# Side-chain requirements for a nanobody against an archaeal SAM-dependent methyltransferase

This site on an archaeal SAM-dependent methyltransferase poses a mixed chemical problem. It consists largely of loops, where aromatic and aliphatic side chains lie among charged groups and exposed backbone. A nanobody must cover the nonpolar surfaces while supplying hydrogen-bond partners to the polar groups it buries.

Target sequence: MSYPQVPFVPTPLSVVRKMLELAELKPGEVLYDLGCGDGRIIIMAAKEFGARAVGIELRKDLVEQCIKEVKRQGLEDKITVIHGNFFDINVGEADVVTLYLLTSVNEKLKPKLEKELRSGARVVSHDFEVVGWKPLRVESIYDQWRSHKIYLYRVP

Starting nanobody: QVQLVESGGGMVQPGGSLRLSCAASGFTFSDYLMHWVRRAPGKGPEWVSTINSYGSSTSYADSVEGRFTISRDNAKNTLYLQMNSLKPEDTALYYCAKADPLYGGGVSLYWGQGTQVTVSS

All structures and binding effects are computed, and none is measured experimentally. Numbering is sequential along each chain and follows no antibody scheme. Each round mutates the parent, meaning the best design so far.

## 1. Y32M and S53I

Binder Y32 in CDR1 rests against target L102, and binder S53 in CDR2 hydrogen-bonds to target T103. Together, Y32M and S53I are predicted to hurt binding, and the parent is kept.

The variant has no reliable pose. Loss of the aromatic ring or of the serine hydroxyl could be responsible.

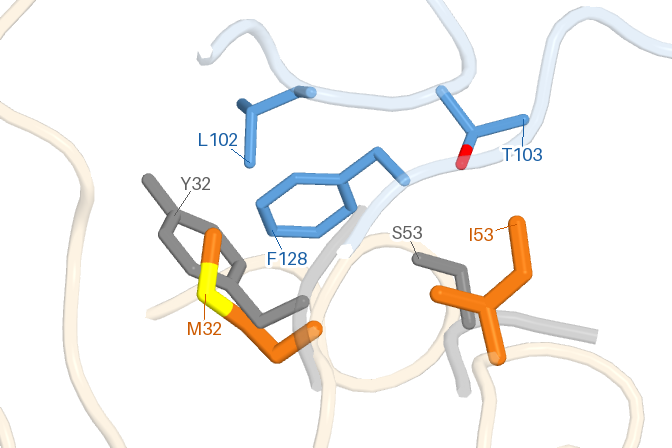
Y32M and S53I near target L102, T103 and F128, with old side chains gray, new ones orange and target residues blue. These views use one predicted model apiece and draw its polar contacts as dashes; the text follows the consensus of the predictions, so the two can differ.

## 2. D31L

Binder D31 in CDR1 touches target L102 and hydrogen-bonds to target S104. In this model, D31L appears to leave the nanobody worse at binding, and it is dropped.

The new contacts are uncertain, but a leucine side chain cannot hydrogen-bond, which suggests that the polar contact matters here.

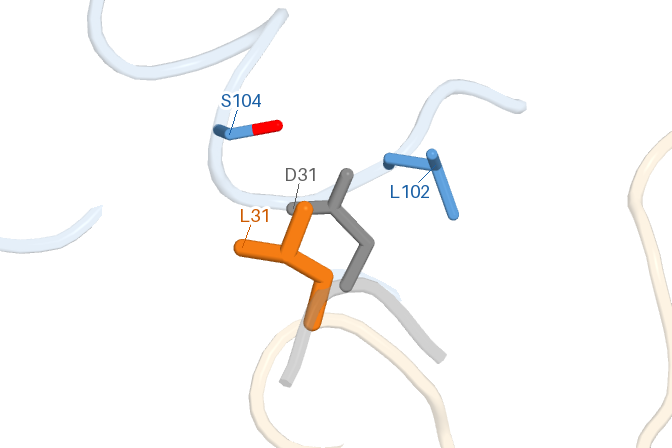
D31L beside target L102 and S104.

## 3. P101I, L102M and G106T

In the binder's CDR3, P101 sits against target Y100, L102 and F128. Binder L102 touches target F8, and binder G106 grazes target residues 8–11 and Y100. With P101I, L102M and G106T in place, predicted binding is about the same as for the parent, which is kept.

Binder I101 retains the proline's partners, M102 has no persistent contact, and T106 meets target F8. A backbone hydrogen bond from binder Y103 to target G37 disappears, so gains and losses may cancel.

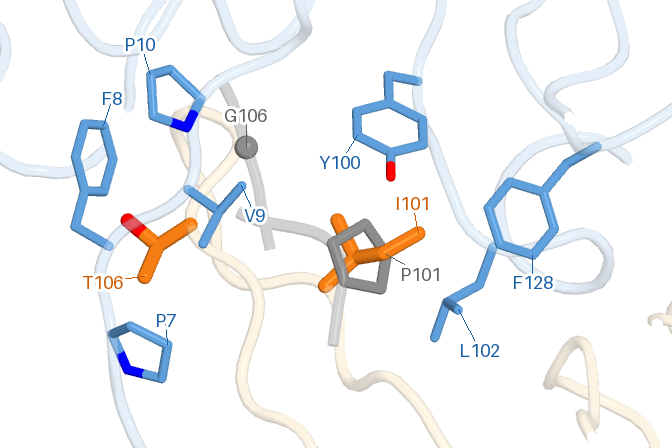
P101I and G106T with target F8, Y100, L102 and F128.

## 4. Y54R

Binder Y54 in CDR2 lies against target T103 and V131. For Y54R, the computation suggests no real difference in affinity, and the parent stands.

The arginine keeps the contact with target V131 and forms a salt bridge with target E129. The cost of desolvating both charges, along with the lost threonine contact, may offset that bridge.

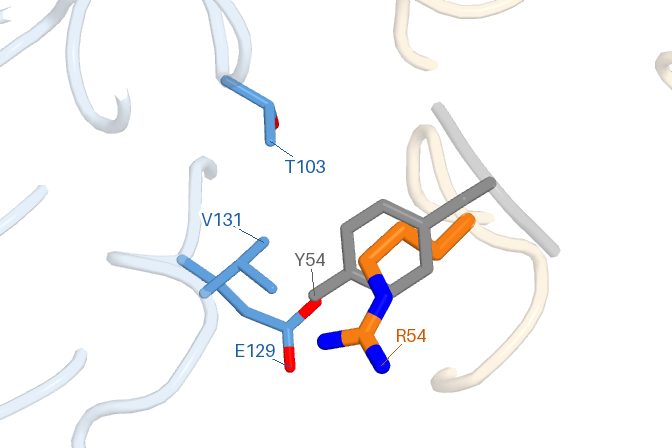
Y54R among target T103, E129 and V131.

## 5. L109I

Binder L109 in CDR3 covers a nonpolar patch of target V6, V9 and W145. L109I retains the parent's predicted affinity and is not carried forward.

Isoleucine loses target V9 but still reaches the other two residues, so the patch appears to tolerate a change in branching.

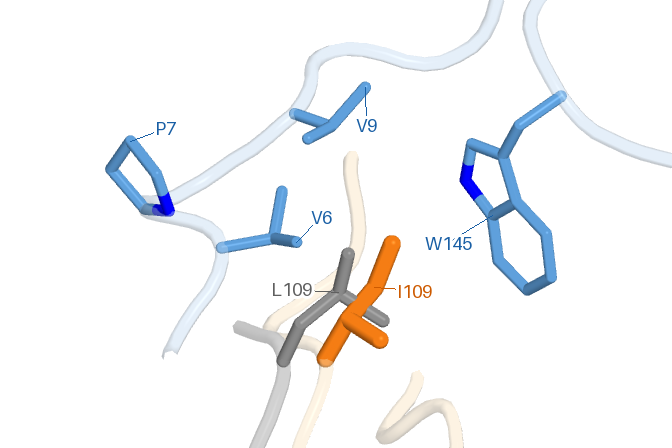
L109I against target V6, P7, V9 and W145.

## 6. P101L, G106Q and L109I

Binder P101 contacts target Y100, L102 and F128, binder G106 skims the target loop around F8, and binder L109 covers the patch around target W145. Versus the parent, the combination of P101L, G106Q and L109I is predicted to bind worse and is set aside.

No dependable pose emerges. Since L109I alone is neutral, the cause more likely involves P101L, G106Q or both.

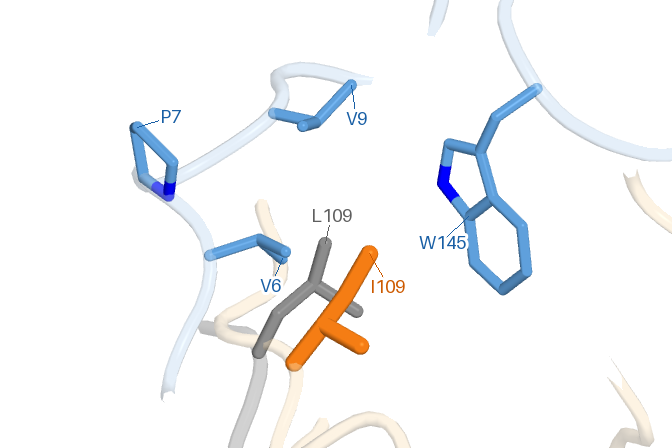
L109I, one of this round's mutations, with target V6, P7, V9 and W145.

## 7. V107Y

Binder V107 in CDR3 pairs its backbone with that of target V9 and touches target Y100. V107Y is predicted to help binding greatly, and the variant becomes the parent.

Tyrosine preserves both interactions and adds packing against target V9, R146 and H148. Binder A99 also comes into contact with target R146. The larger ring probably fills space that valine leaves empty, and its flat face suits arginine and histidine neighbors.

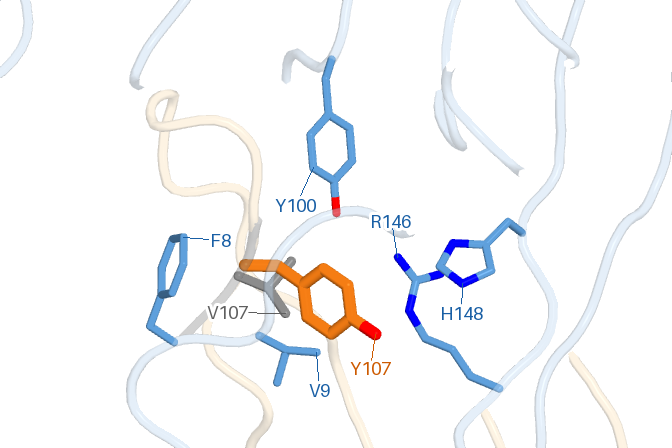
V107Y with target V9, Y100, R146 and H148.

## 8. Y107H and L109K

Binder Y107 lies among target V9, Y100, R146 and H148, while binder L109 touches target V6 and W145. In this model, Y107H with L109K appears to leave the nanobody far worse at binding, so neither is kept.

The variant cannot be placed with confidence. Histidine is smaller and more polar than tyrosine, and lysine brings charge to a nonpolar patch. Either could explain the loss.

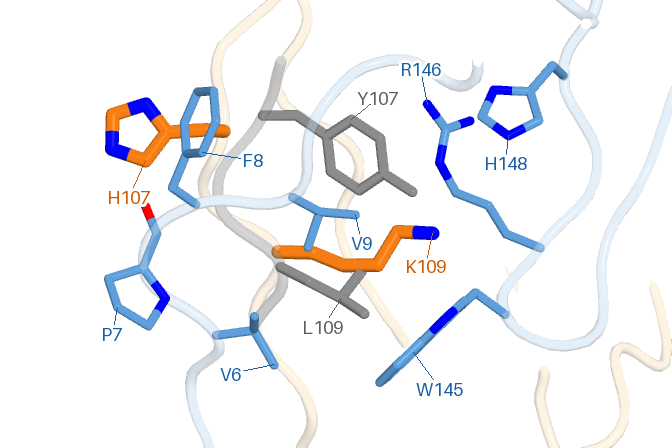
Y107H and L109K laid onto the parent's pose, near target V6, V9, W145, R146 and H148.

## 9. L33V and G106Y

Binder L33 in CDR1 contacts target D127 and F128, while binder G106 only brushes target residues 8–11 and Y100. With L33V and G106Y in place, predicted binding is stronger than for the parent, and both are carried forward.

Valine keeps the leucine's partners. The tyrosine lies against target F8, P10, D38 and R40 and hydrogen-bonds to the aspartate. It is the likelier contributor, although this round does not separate the two mutations.

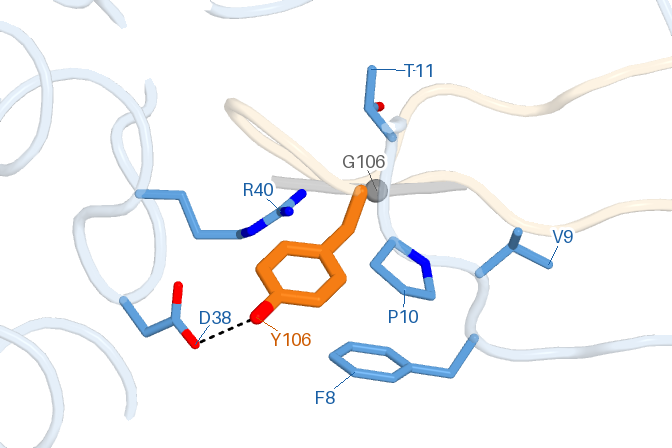
G106Y with target F8, P10, D38 and R40.

## 10. Y106G

Y106G removes the binder ring that contacts target F8, P10, D38 and R40. The computation points to a loss in affinity, and the parent stands.

Glycine makes a backbone hydrogen bond to target T11, but binder L102 and Y103 both lose contact with target F8. This single reversion indicates that tyrosine contributes in this version of the loop, probably through its own contacts and by supporting its neighbors.

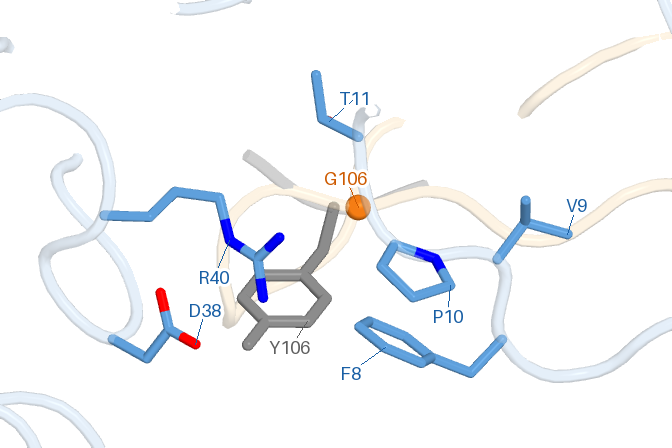
Y106G beside target F8, P10, T11, D38 and R40.

## 11. Y103G, Y106G and S108E

In CDR3, binder Y103 touches target F8, G37 and L62, and binder Y106 spans target F8, P10, D38 and R40. Binder S108 hydrogen-bonds to the backbone of target P7. With Y103G, Y106G and S108E, predicted affinity improves over the parent, and all three are adopted.

Binder G103 makes little contact, but the backbones of binder G104 and G106 now bond to target T11 in place of binder G105. Binder E108 rests on target P4 and P7, and binder Y107 gains a hydrogen bond to target R146. Because Y106G alone is unfavorable, the gain depends on one or both accompanying mutations. A run of four glycines may let the backbone fit the target more closely.

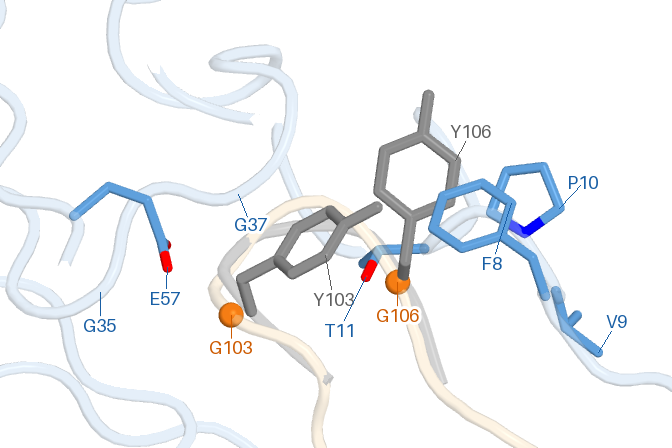
Y103G and Y106G near target F8, T11, G35 and G37.

## 12. P101I, G105D and G106E

Binder P101 sits on target Y100, L102 and F128. The backbone of binder G105 bonds to target T11 and R40, and that of binder G106 to target T11. Versus the parent, the variant with P101I, G105D and G106E is predicted to bind far worse and is discarded.

There is no trustworthy pose. P101I is tolerated in round 3, so suspicion falls on the adjacent acidic residues, which could crowd the loop, repel each other or bury charge.

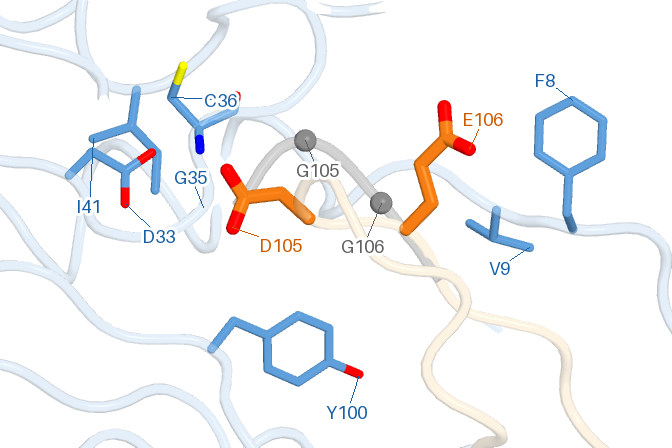
G105D and G106E with target F8, V9, D33, C36 and Y100.

## 13. G106N

Binder G106 engages target T11 through its backbone. G106N is predicted to hurt binding, and glycine stays.

Asparagine touches target F8 and hydrogen-bonds to target D38 and R40. However, the loop's backbone bonds rearrange, binder Y107 loses its bond to target R146, and binder E108 leaves target P4. The new polar contacts apparently do not repay this disturbance.

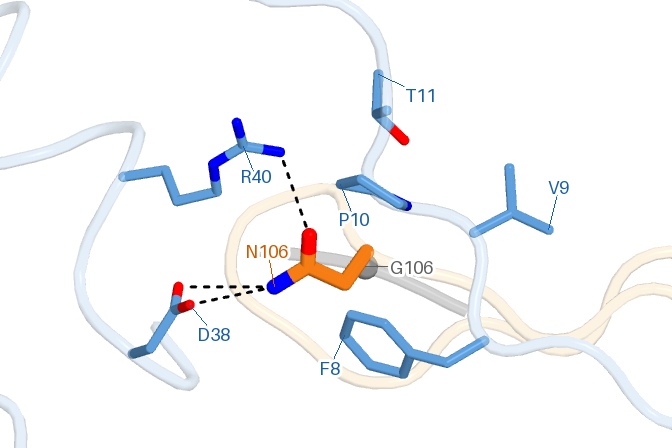
G106N beside target F8, T11, D38 and R40.

## 14. Y54L, G106Q and E108K

Binder Y54 contacts target T103 and V131, binder G106 bonds to target T11, and binder E108 lies on target P4 and P7. In this model, Y54L, G106Q and E108K appear to leave the nanobody far worse at binding, and the parent is kept.

The leucine and glutamine make only glancing contact, while the lysine meets target P7 and F8. Binder L109 loses its backbone bonds to target Q5 and V6, and binder Y107 its bond to target R146. CDR3 may be partly unseated, but no single mutation can be blamed.

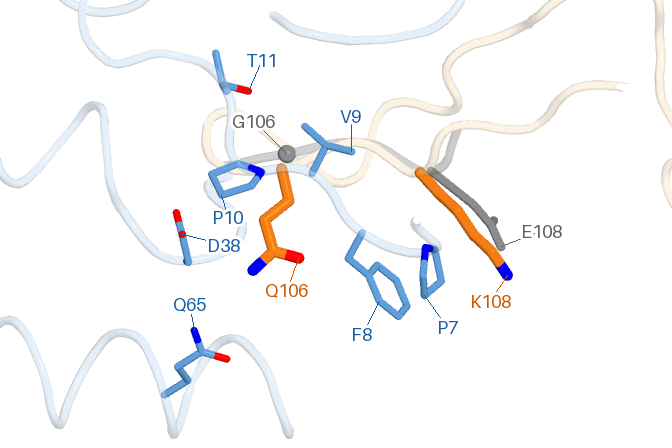
G106Q and E108K near target P7, F8, T11 and D38.

## 15. V33A and T50H

Binder V33 touches target D127 and F128, and binder T50 in CDR2 hydrogen-bonds to target S147. With V33A and T50H, predicted affinity is greatly diminished versus the parent, and both are rejected.

Alanine scarcely reaches the valine's partners, and histidine trades the hydrogen bond for contact with target K149. The binder's framework also loses contacts with target Q144 and W145. A gap at binder position 33, extra bulk at 50, or both may shift this face.

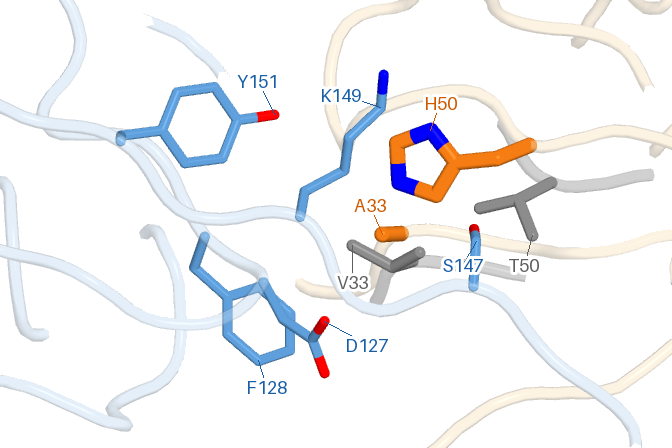
V33A and T50H with target D127, F128, S147 and K149.

## Final design and target preferences

The best design comes from round 11. It carries L33V, Y103G, V107Y and S108E relative to the start and is predicted to bind far better, with a confidently modelled interface.

Final sequence: QVQLVESGGGMVQPGGSLRLSCAASGFTFSDYVMHWVRRAPGKGPEWVSTINSYGSSTSYADSVEGRFTISRDNAKNTLYLQMNSLKPEDTALYYCAKADPLGGGGYELYWGQGTQVTVSS

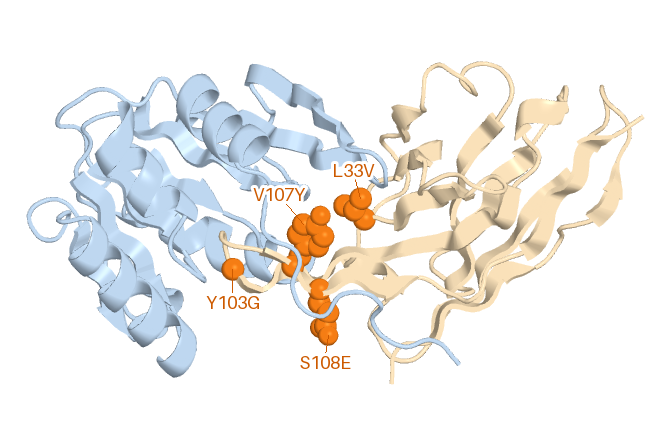
The final complex, with the target pale blue, the binder pale orange and side chains that differ from the start as orange spheres.

The predictions most clearly favor tyrosine at binder position 107, against target V9, Y100, R146 and H148. They also favor nonpolar packing from leucine or isoleucine at binder position 109, valine or leucine at 33, and proline at 101. Binder D31 is preferred over leucine, whereas position 54 accepts tyrosine or arginine. Small hydroxyl side chains appear suitable at binder positions 50 and 53, although that evidence comes from paired mutations. Framework W47 of the binder makes broad contact but is untested.

At binder positions 103–106, the predictions favor a run of glycines that hydrogen-bonds through its backbone, accompanied by E108. Tyrosine at 106 is favorable in the loop bearing Y103 and S108, so that choice may depend on its neighbors. The predictions disfavor asparagine at 106 in the glycine-rich loop, as well as combinations that put acidic residues at binder positions 105 and 106, lysine at 108 or 109, or alanine at 33 with histidine at 50.